Target, tubulin-specific chaperone A from a seed plant: MEGIMATIRNLKIKTSTCKRIIKEFHSYEKEVEREAAKTADMKEKGADPYDLKQQENVLAESRMMIPDCRKRLEASLADLKGTLAELEESNQKEGPEIEDARSTTAEVDNFFQTTEG

Starting binder, a nanobody (VHH): QVQLVESGGGLVQPGGSLRLSCAASGFTFNRVYMNWVRQPPGKGLEWVSGINPRGQGATYADSVEGRFTIIRDNDKKMVYLQMTSLKTEDTAVYYCAREDPYDFPLLLDPSAVEGQGTQVTVSS

The predicted pose of the binder on its target:
């Protein structure tokens, strides 16, 4: 019982982690959009070459966060699935935490299928 | 050595406001994601809000979105949480936490807590 309850607590944590990383991914998408628009505006207006180079570095850095965020989500999903499988092997197949974890797993799987990479 | 020092908590009535502060030192502040997590009485850690290294992307838990605002100041190495429309369920110890996007830590693992936290109590 105590070991199962600790595993359920860990399941809640890992479910929340997956949900948070999806939000982070969308935040990085918005950041890339803003930095790309800023870079394009600076080019159109003939910005100082050193300022433009620094802005291009900012944009490149923000773009790198998207594939890194996908790696984090992949690892987090695998960890969540492992914990869920552990509970199912212990005959823990129902409950709000388990239902939330299954729903989140489906959401992340769909996220990977629908995002272009 | 890494230090995260939270402050600005207190006792407020429902509907009130507080601004929490987090002073950071001992690491490359502008390279990490900063977060607020909280621990309600008798419960585990709950993620509240996060902000990317540049301060341009902020995310919020559904329970606080529209009421809380996370802000960072990379020059001063500070993170803030502006809280408004406070509810009794916001009562918790609040911690700031760093997250390195290349080192995959679980923010809600108790070992990720590095500061003493600041108590927020929302009560009539």
């Amino acid at each position: 019982m105590e070991g199962i309850m600790a595993t359920i607590r860990n399941l809640k944590i890992k479910t929340s982690t997956c949900k948070r990383i999806i939000k982070e991914f969308h935040s990085y998408e918005k950041e890339v959009e803003r930095e790309a628009a800023k870079t394009a505006d600076m080019k159109e207006k003939g910005a100082d070459p050193y300022d433009l180079k620094q802005q291009e570095n900012v944009l490149a850095e923000s773009r790198m966060m998207i594939p890194d965020c996908r790696k984090r989500l992949e690892a987090s999903l695998a960890d969540l699935k492992g914990t869920l499988a552990e509970l199912e092997e212990s005959n823990q197949k129902e409950g709000p935490e388990i239902e939330d974890a299954r729903s989140t797993t489906a959401e992340v799987d769909n996220f990977f299928q629908t995002t272009e990479g | 050595q890494v230090q995260l020092v939270e402050s600005g908590g207190g006792l407020v009535q429902p509907g009130g406001s507080l601004r929490l502060s987090c002073a950071a030192s001992g690491f490359t502040f502008n390279r990490v994601y900063m977060n607020w997590v909280r621990q309600p009485p008798g419960k585990g850690l709950e993620w509240v809000s996060g902000i990317n290294p540049r301060g341009q992307g902020a995310t919020y838990a559904d329970s606080v979105e529209g009421r809380f605002t996370i802000i960072r100041d990379n020059d001063k190495k500070m993170v803030y949480l502006q809280m408004t429309s406070l509810k009794t369920e916001d009562t918790a110890v609040y911690y700031c936490a760093r997250e390195d996007p290349y080192d995959f830590p679980l923010l809600l693992d108790p070992s990720a807590v590095e500061g003493q936290g600041t108590q927020v109590t929302v009560s009539s």

The site lay on the target's helices and was rich in charged residues. With each chain numbered sequentially, binder Arg54 formed salt bridges with target Glu31 and Glu61, binder Asp62 with target Lys23, and binder Glu99 with target Arg20 and Arg72. Aromatic and aliphatic binder side chains packed around these pairs. All structures and binding outcomes described here came from computational prediction, not measurement.

The first mutant, Leu107Val, shortened a binder side chain that rested on target Arg20. The mutation was predicted to be tolerated but was not kept. Valine only grazed the arginine, suggesting that close packing here mattered little.

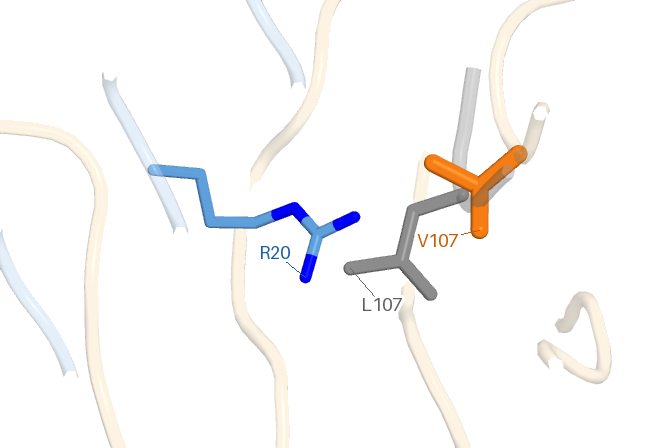
Leu107Val beside target Arg20, with the old side chain in gray, the new one in orange and the target in blue. Each close-up shows one of several predicted models, with close polar atoms joined by dashes; the discussion ignores those that don't recur across predictions.

Asn52Lys replaced a hydrogen-bond partner of target Glu31. The calculation disfavored it. No reliable binding pose emerged, so contacts could not explain the result.

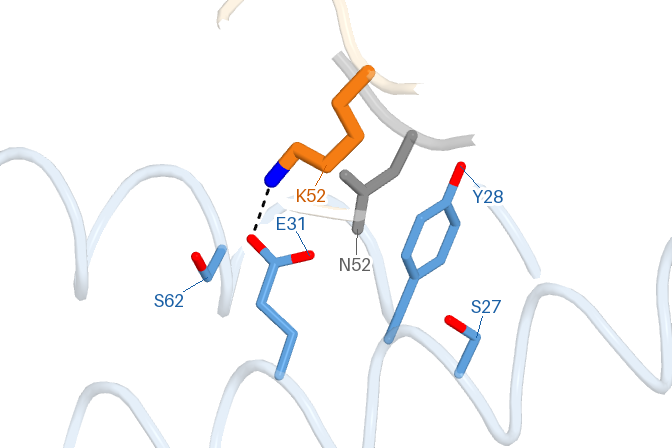
Asn52Lys with target Ser27, Tyr28, Glu31 and Ser62.

Tyr102Leu and Leu106Ile came together. The tyrosine had packed against and hydrogen-bonded to target Asp68, whereas the leucine had no stable partner. Predicted binding was essentially unchanged, and the starting design was retained. Neither new residue held a steady contact, so the bond to target Asp68 appeared dispensable.

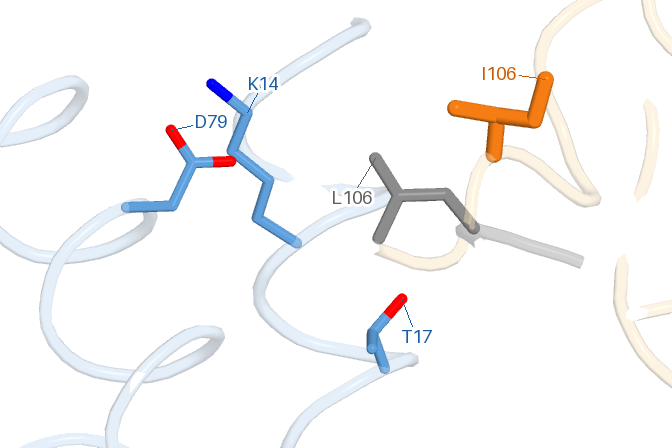
Leu106Ile with target Lys14, Thr17 and Asp79.

Tyr102Asn exchanged the same partner of target Asp68 for a small amide. It was predicted to be tolerated, without displacing the starting design. Asparagine made no lasting target contact, again implying that the ring contributed little.

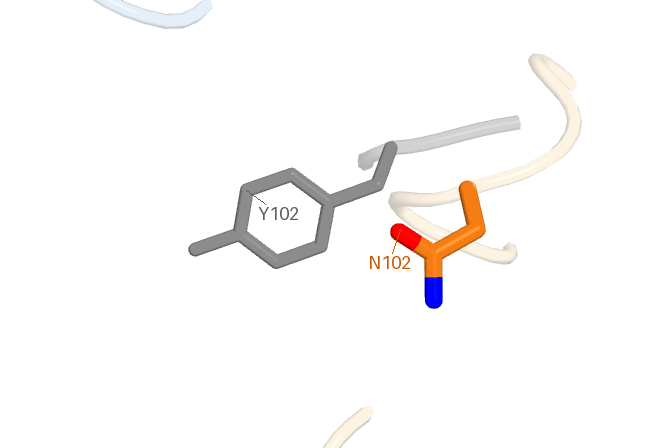
Tyr102Asn, with the old binder superimposed on the new pose.

The next mutant combined Gly57Lys, at a residue that brushed target Ser27, with Tyr102Phe, which removed the hydroxyl from the ring contacting target Asp68. The pair was predicted to impair binding and gave no dependable pose. Since binder position 102 had accepted larger changes, the lysine was the likelier cause, though it was not tested alone.

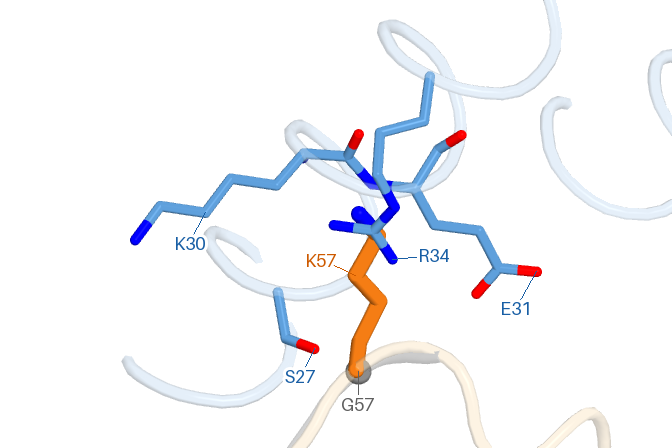
Gly57Lys laid onto the earlier design's pose, with target Ser27, Lys30, Glu31 and Arg34.

Gly57Ala added just a methyl group to the glycine bordering target Ser27. Strongly favored by the calculation, this mutant became the best design so far. Alanine packed against target Ser27 and Tyr28, probably filling a small gap and perhaps also steadying the binder backbone.

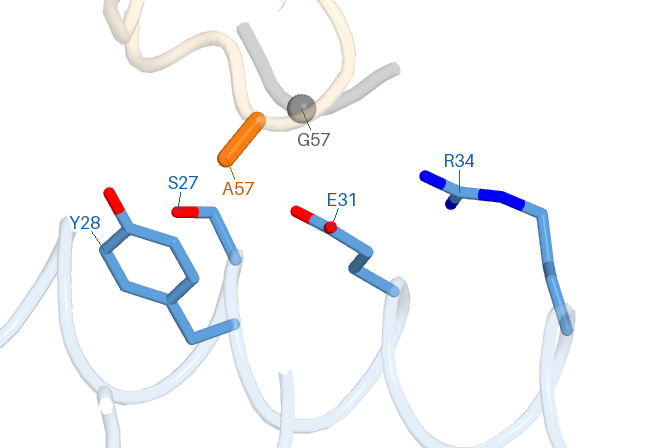
Gly57Ala with target Ser27, Tyr28, Glu31 and Arg34.

On that background, Leu108Tyr enlarged a residue in light contact with target Ile13 and Ser16. It was predicted to be damaging and was dropped. The ring packed against both residues and binder Glu65 gained a salt bridge to target Lys23, but binder Asn52 lost a hydrogen bond to target Tyr28. In this setting, accommodating the ring may have shifted the wider interface.

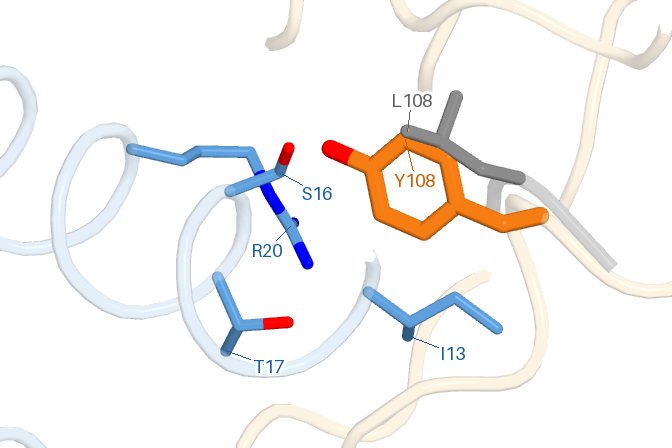
Leu108Tyr with target Ile13, Ser16, Thr17 and Arg20.

Thr59Trp placed an indole where threonine had lain against target Lys23 and Glu24. The mutation was predicted to improve binding and was carried forward with Gly57Ala. Tryptophan kept both contacts and reached target Ser27, while binder Tyr33 gained packing and a hydrogen bond with target Glu24. Broader coverage of the helix was a plausible reason.

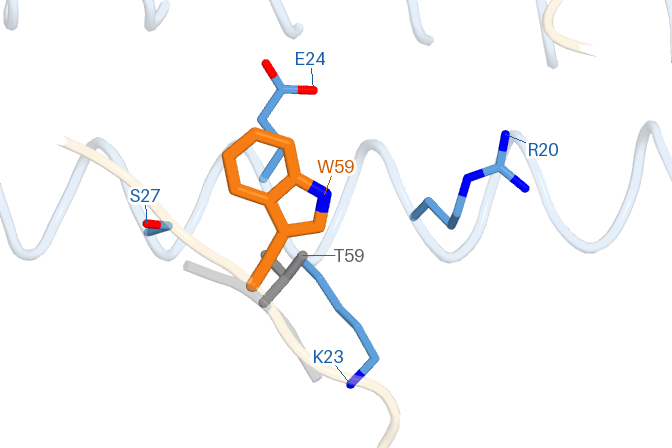
Thr59Trp with target Arg20, Lys23, Glu24 and Ser27.

Leu108Tyr was then made in this double mutant, where the leucine still skimmed target Ile13 and Ser16. The calculation disfavored it, and leucine stayed. Tyrosine packed against target Ser16, and some contacts formed elsewhere, but binder Tyr33, Leu106 and Leu107 lost their packing on target Glu24, Ile13 and Arg20, respectively. With these neighbors, the ring seemed to cost more than it added.

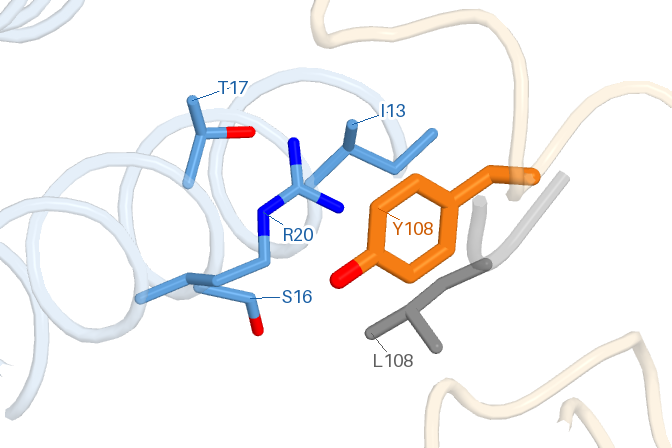
Leu108Tyr shown with target Ile13, Ser16, Thr17 and Arg20.

Arg54His was paired with Tyr102Trp. The arginine had formed salt bridges with target Glu31 and Glu61, and the tyrosine had contacted target Asp68 and Arg72. Together they were predicted to be neutral, and neither was adopted. Histidine had no persistent partner, while tryptophan lay against target Lys71 and Arg72. Either the salt bridges were worth little or the new packing offset their loss.

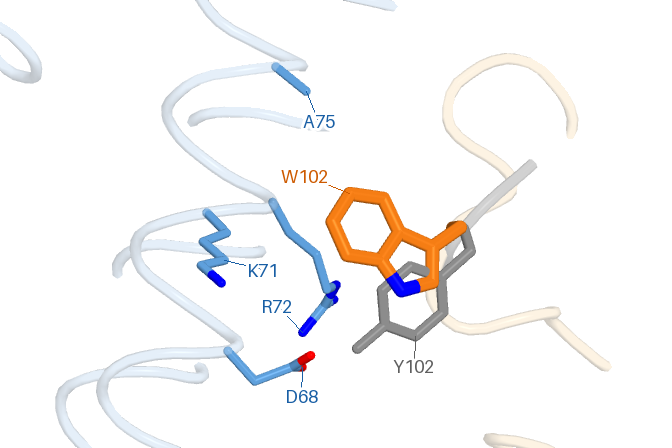
Tyr102Trp with target Asp68, Lys71, Arg72 and Ala75.

Pro105Glu introduced a charge at a position that only just reached target Thr17 and Arg20. It was predicted to be severely damaging and was set aside. Glutamate packed on target Ile13 without forming a salt bridge. Binder Tyr33 lost its hold on target Glu24, and binder Tyr60 its backbone hydrogen bond to target Lys23. An unpaired charge in a disturbed interface may have accounted for the penalty.

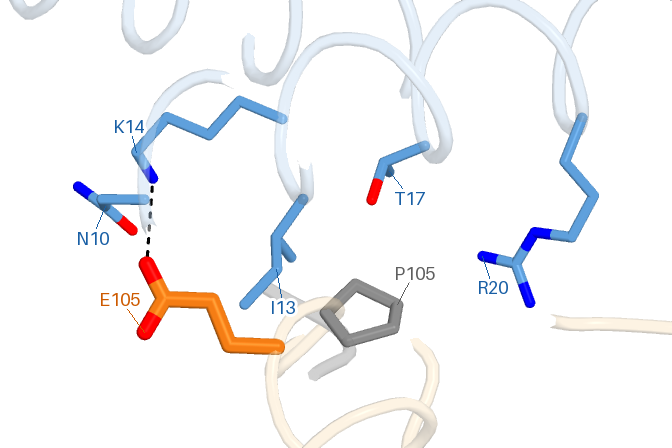
Pro105Glu with target Asn10, Ile13, Lys14, Thr17 and Arg20.

Another mutant joined Pro105Glu to Tyr33Val, replacing both that lightly engaged proline and the ring hydrogen-bonded to target Glu24. The combination was predicted to be advantageous and became the best design so far. Valine made no steady contact, but binder Glu105 now formed a salt bridge with target Lys14 and packed on target Ile13 and Thr17, despite the nearby negative charge of target Asp79. As Tyr33Val alone distinguished this mutant from the previous one, the smaller side chain probably let the binder settle where the glutamate could pair.

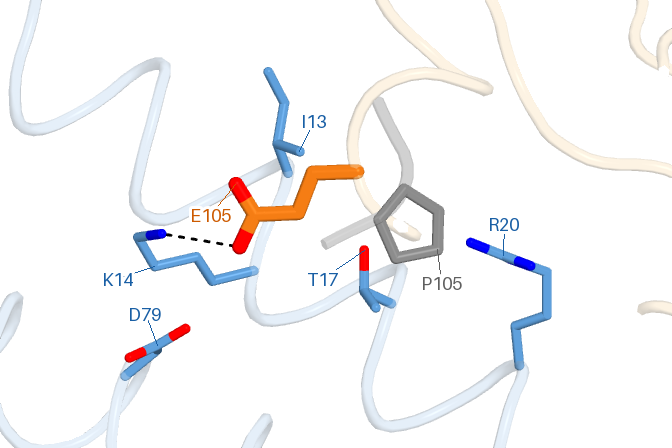
Pro105Glu with target Ile13, Lys14, Thr17, Arg20 and Asp79.

Phe104Gln and Leu108Tyr followed. The phenylalanine had packed on target Arg72 and made a backbone hydrogen bond to target Arg20, while the leucine scarcely met target Ser16. The calculation favored the pair, and both were kept. Glutamine preserved the backbone bond, packed on target Ile21 and hydrogen-bonded to target Arg72. Tyrosine covered target Ile13, Ser16 and Thr17, with hydrogen bonds to the target's Ser16 backbone and Arg20. These bonds, absent in the earlier Leu108Tyr mutants, may have made the ring worthwhile, although the two mutations' contributions could not be separated.

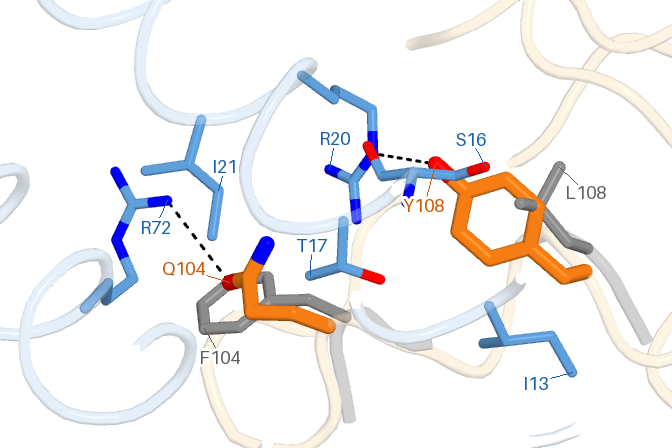
Phe104Gln and Leu108Tyr with target Ile13, Ser16, Thr17, Arg20, Ile21 and Arg72.

Trp59Thr with Glu105Ser removed the indole spanning target Lys23, Glu24, Ser27 and Tyr28 and the carboxylate paired with target Lys14. This mutant was predicted to impair binding greatly and was discarded. Threonine reached only target Lys23 and Glu24, and serine made glancing contact with target Ile13 and Thr17. Lost packing and the lost salt bridge probably both contributed.

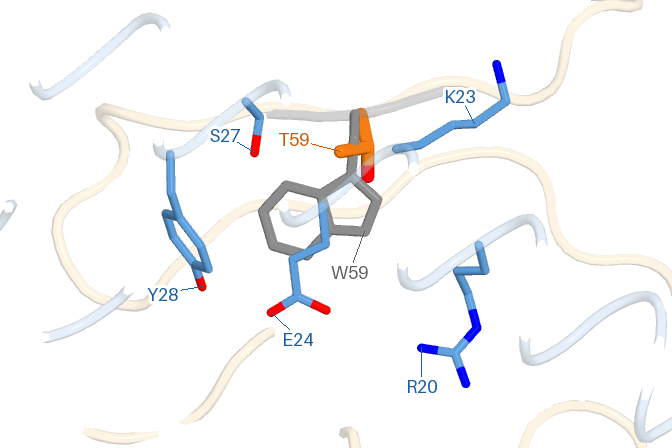
Trp59Thr with target Arg20, Lys23, Glu24, Ser27 and Tyr28.

Trp59Thr was also combined with Tyr108Leu, removing the same indole and the ring hydrogen-bonded to target Ser16 and Arg20. The pair was disfavored by the calculation and was not retained. Threonine again covered less of the helix, and leucine contacted only target Ile13. The milder penalty suggested that, alongside Trp59Thr, Tyr108Leu cost less than Glu105Ser.

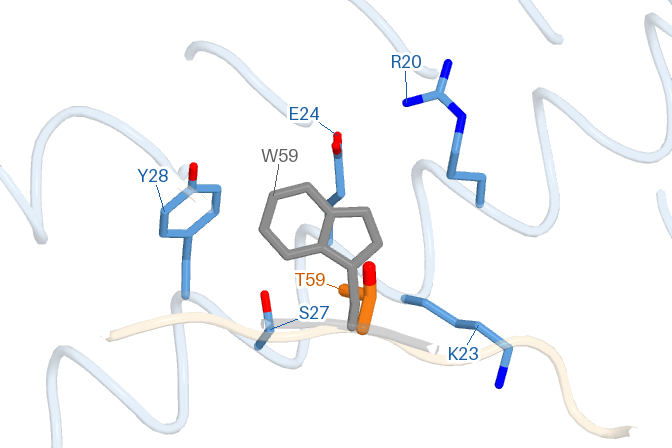
Trp59Thr shown with target Arg20, Lys23, Glu24, Ser27 and Tyr28.

The best design overall carried Tyr33Val, Gly57Ala, Thr59Trp, Phe104Gln, Pro105Glu and Leu108Tyr. Its interface was predicted with confidence, and the calculation strongly favored it over the start.

Final binder: QVQLVESGGGLVQPGGSLRLSCAASGFTFNRVVMNWVRQPPGKGLEWVSGINPRGQAAWYADSVEGRFTIIRDNDKKMVYLQMTSLKTEDTAVYYCAREDPYDQELLYDPSAVEGQGTQVTVSS

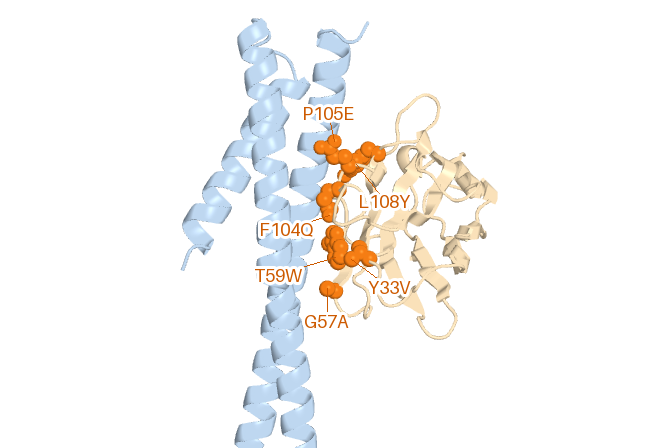
The final complex, with the target in pale blue, the binder in pale orange and side chains that differ from the start as orange spheres.

Against this target, the predictions favored a binder that combined close packing on the helices with well-placed polar groups. A small alanine at binder position 57 and a broad tryptophan at 59 covered target Lys23, Glu24, Ser27 and Tyr28. Glutamate at binder position 105 paired with target Lys14, but was favored only with the smaller valine at binder position 33. Hydrogen-bonding side chains at binder positions 104 and 108, glutamine and tyrosine, were favored together on that background. Around these, binder Trp47 and Leu107 packed on target Arg20, binder Asp62 paired with target Lys23, and binder Glu99 with target Arg20 and Arg72. Binder positions 54, 102, 106 and 107 tolerated some substitution. Within the binder, the predictions argued against lysine at 52 and probably at 57, against shrinking 59 together with 105 or 108, and against introducing Glu105 or Tyr108 where their polar groups found no partner.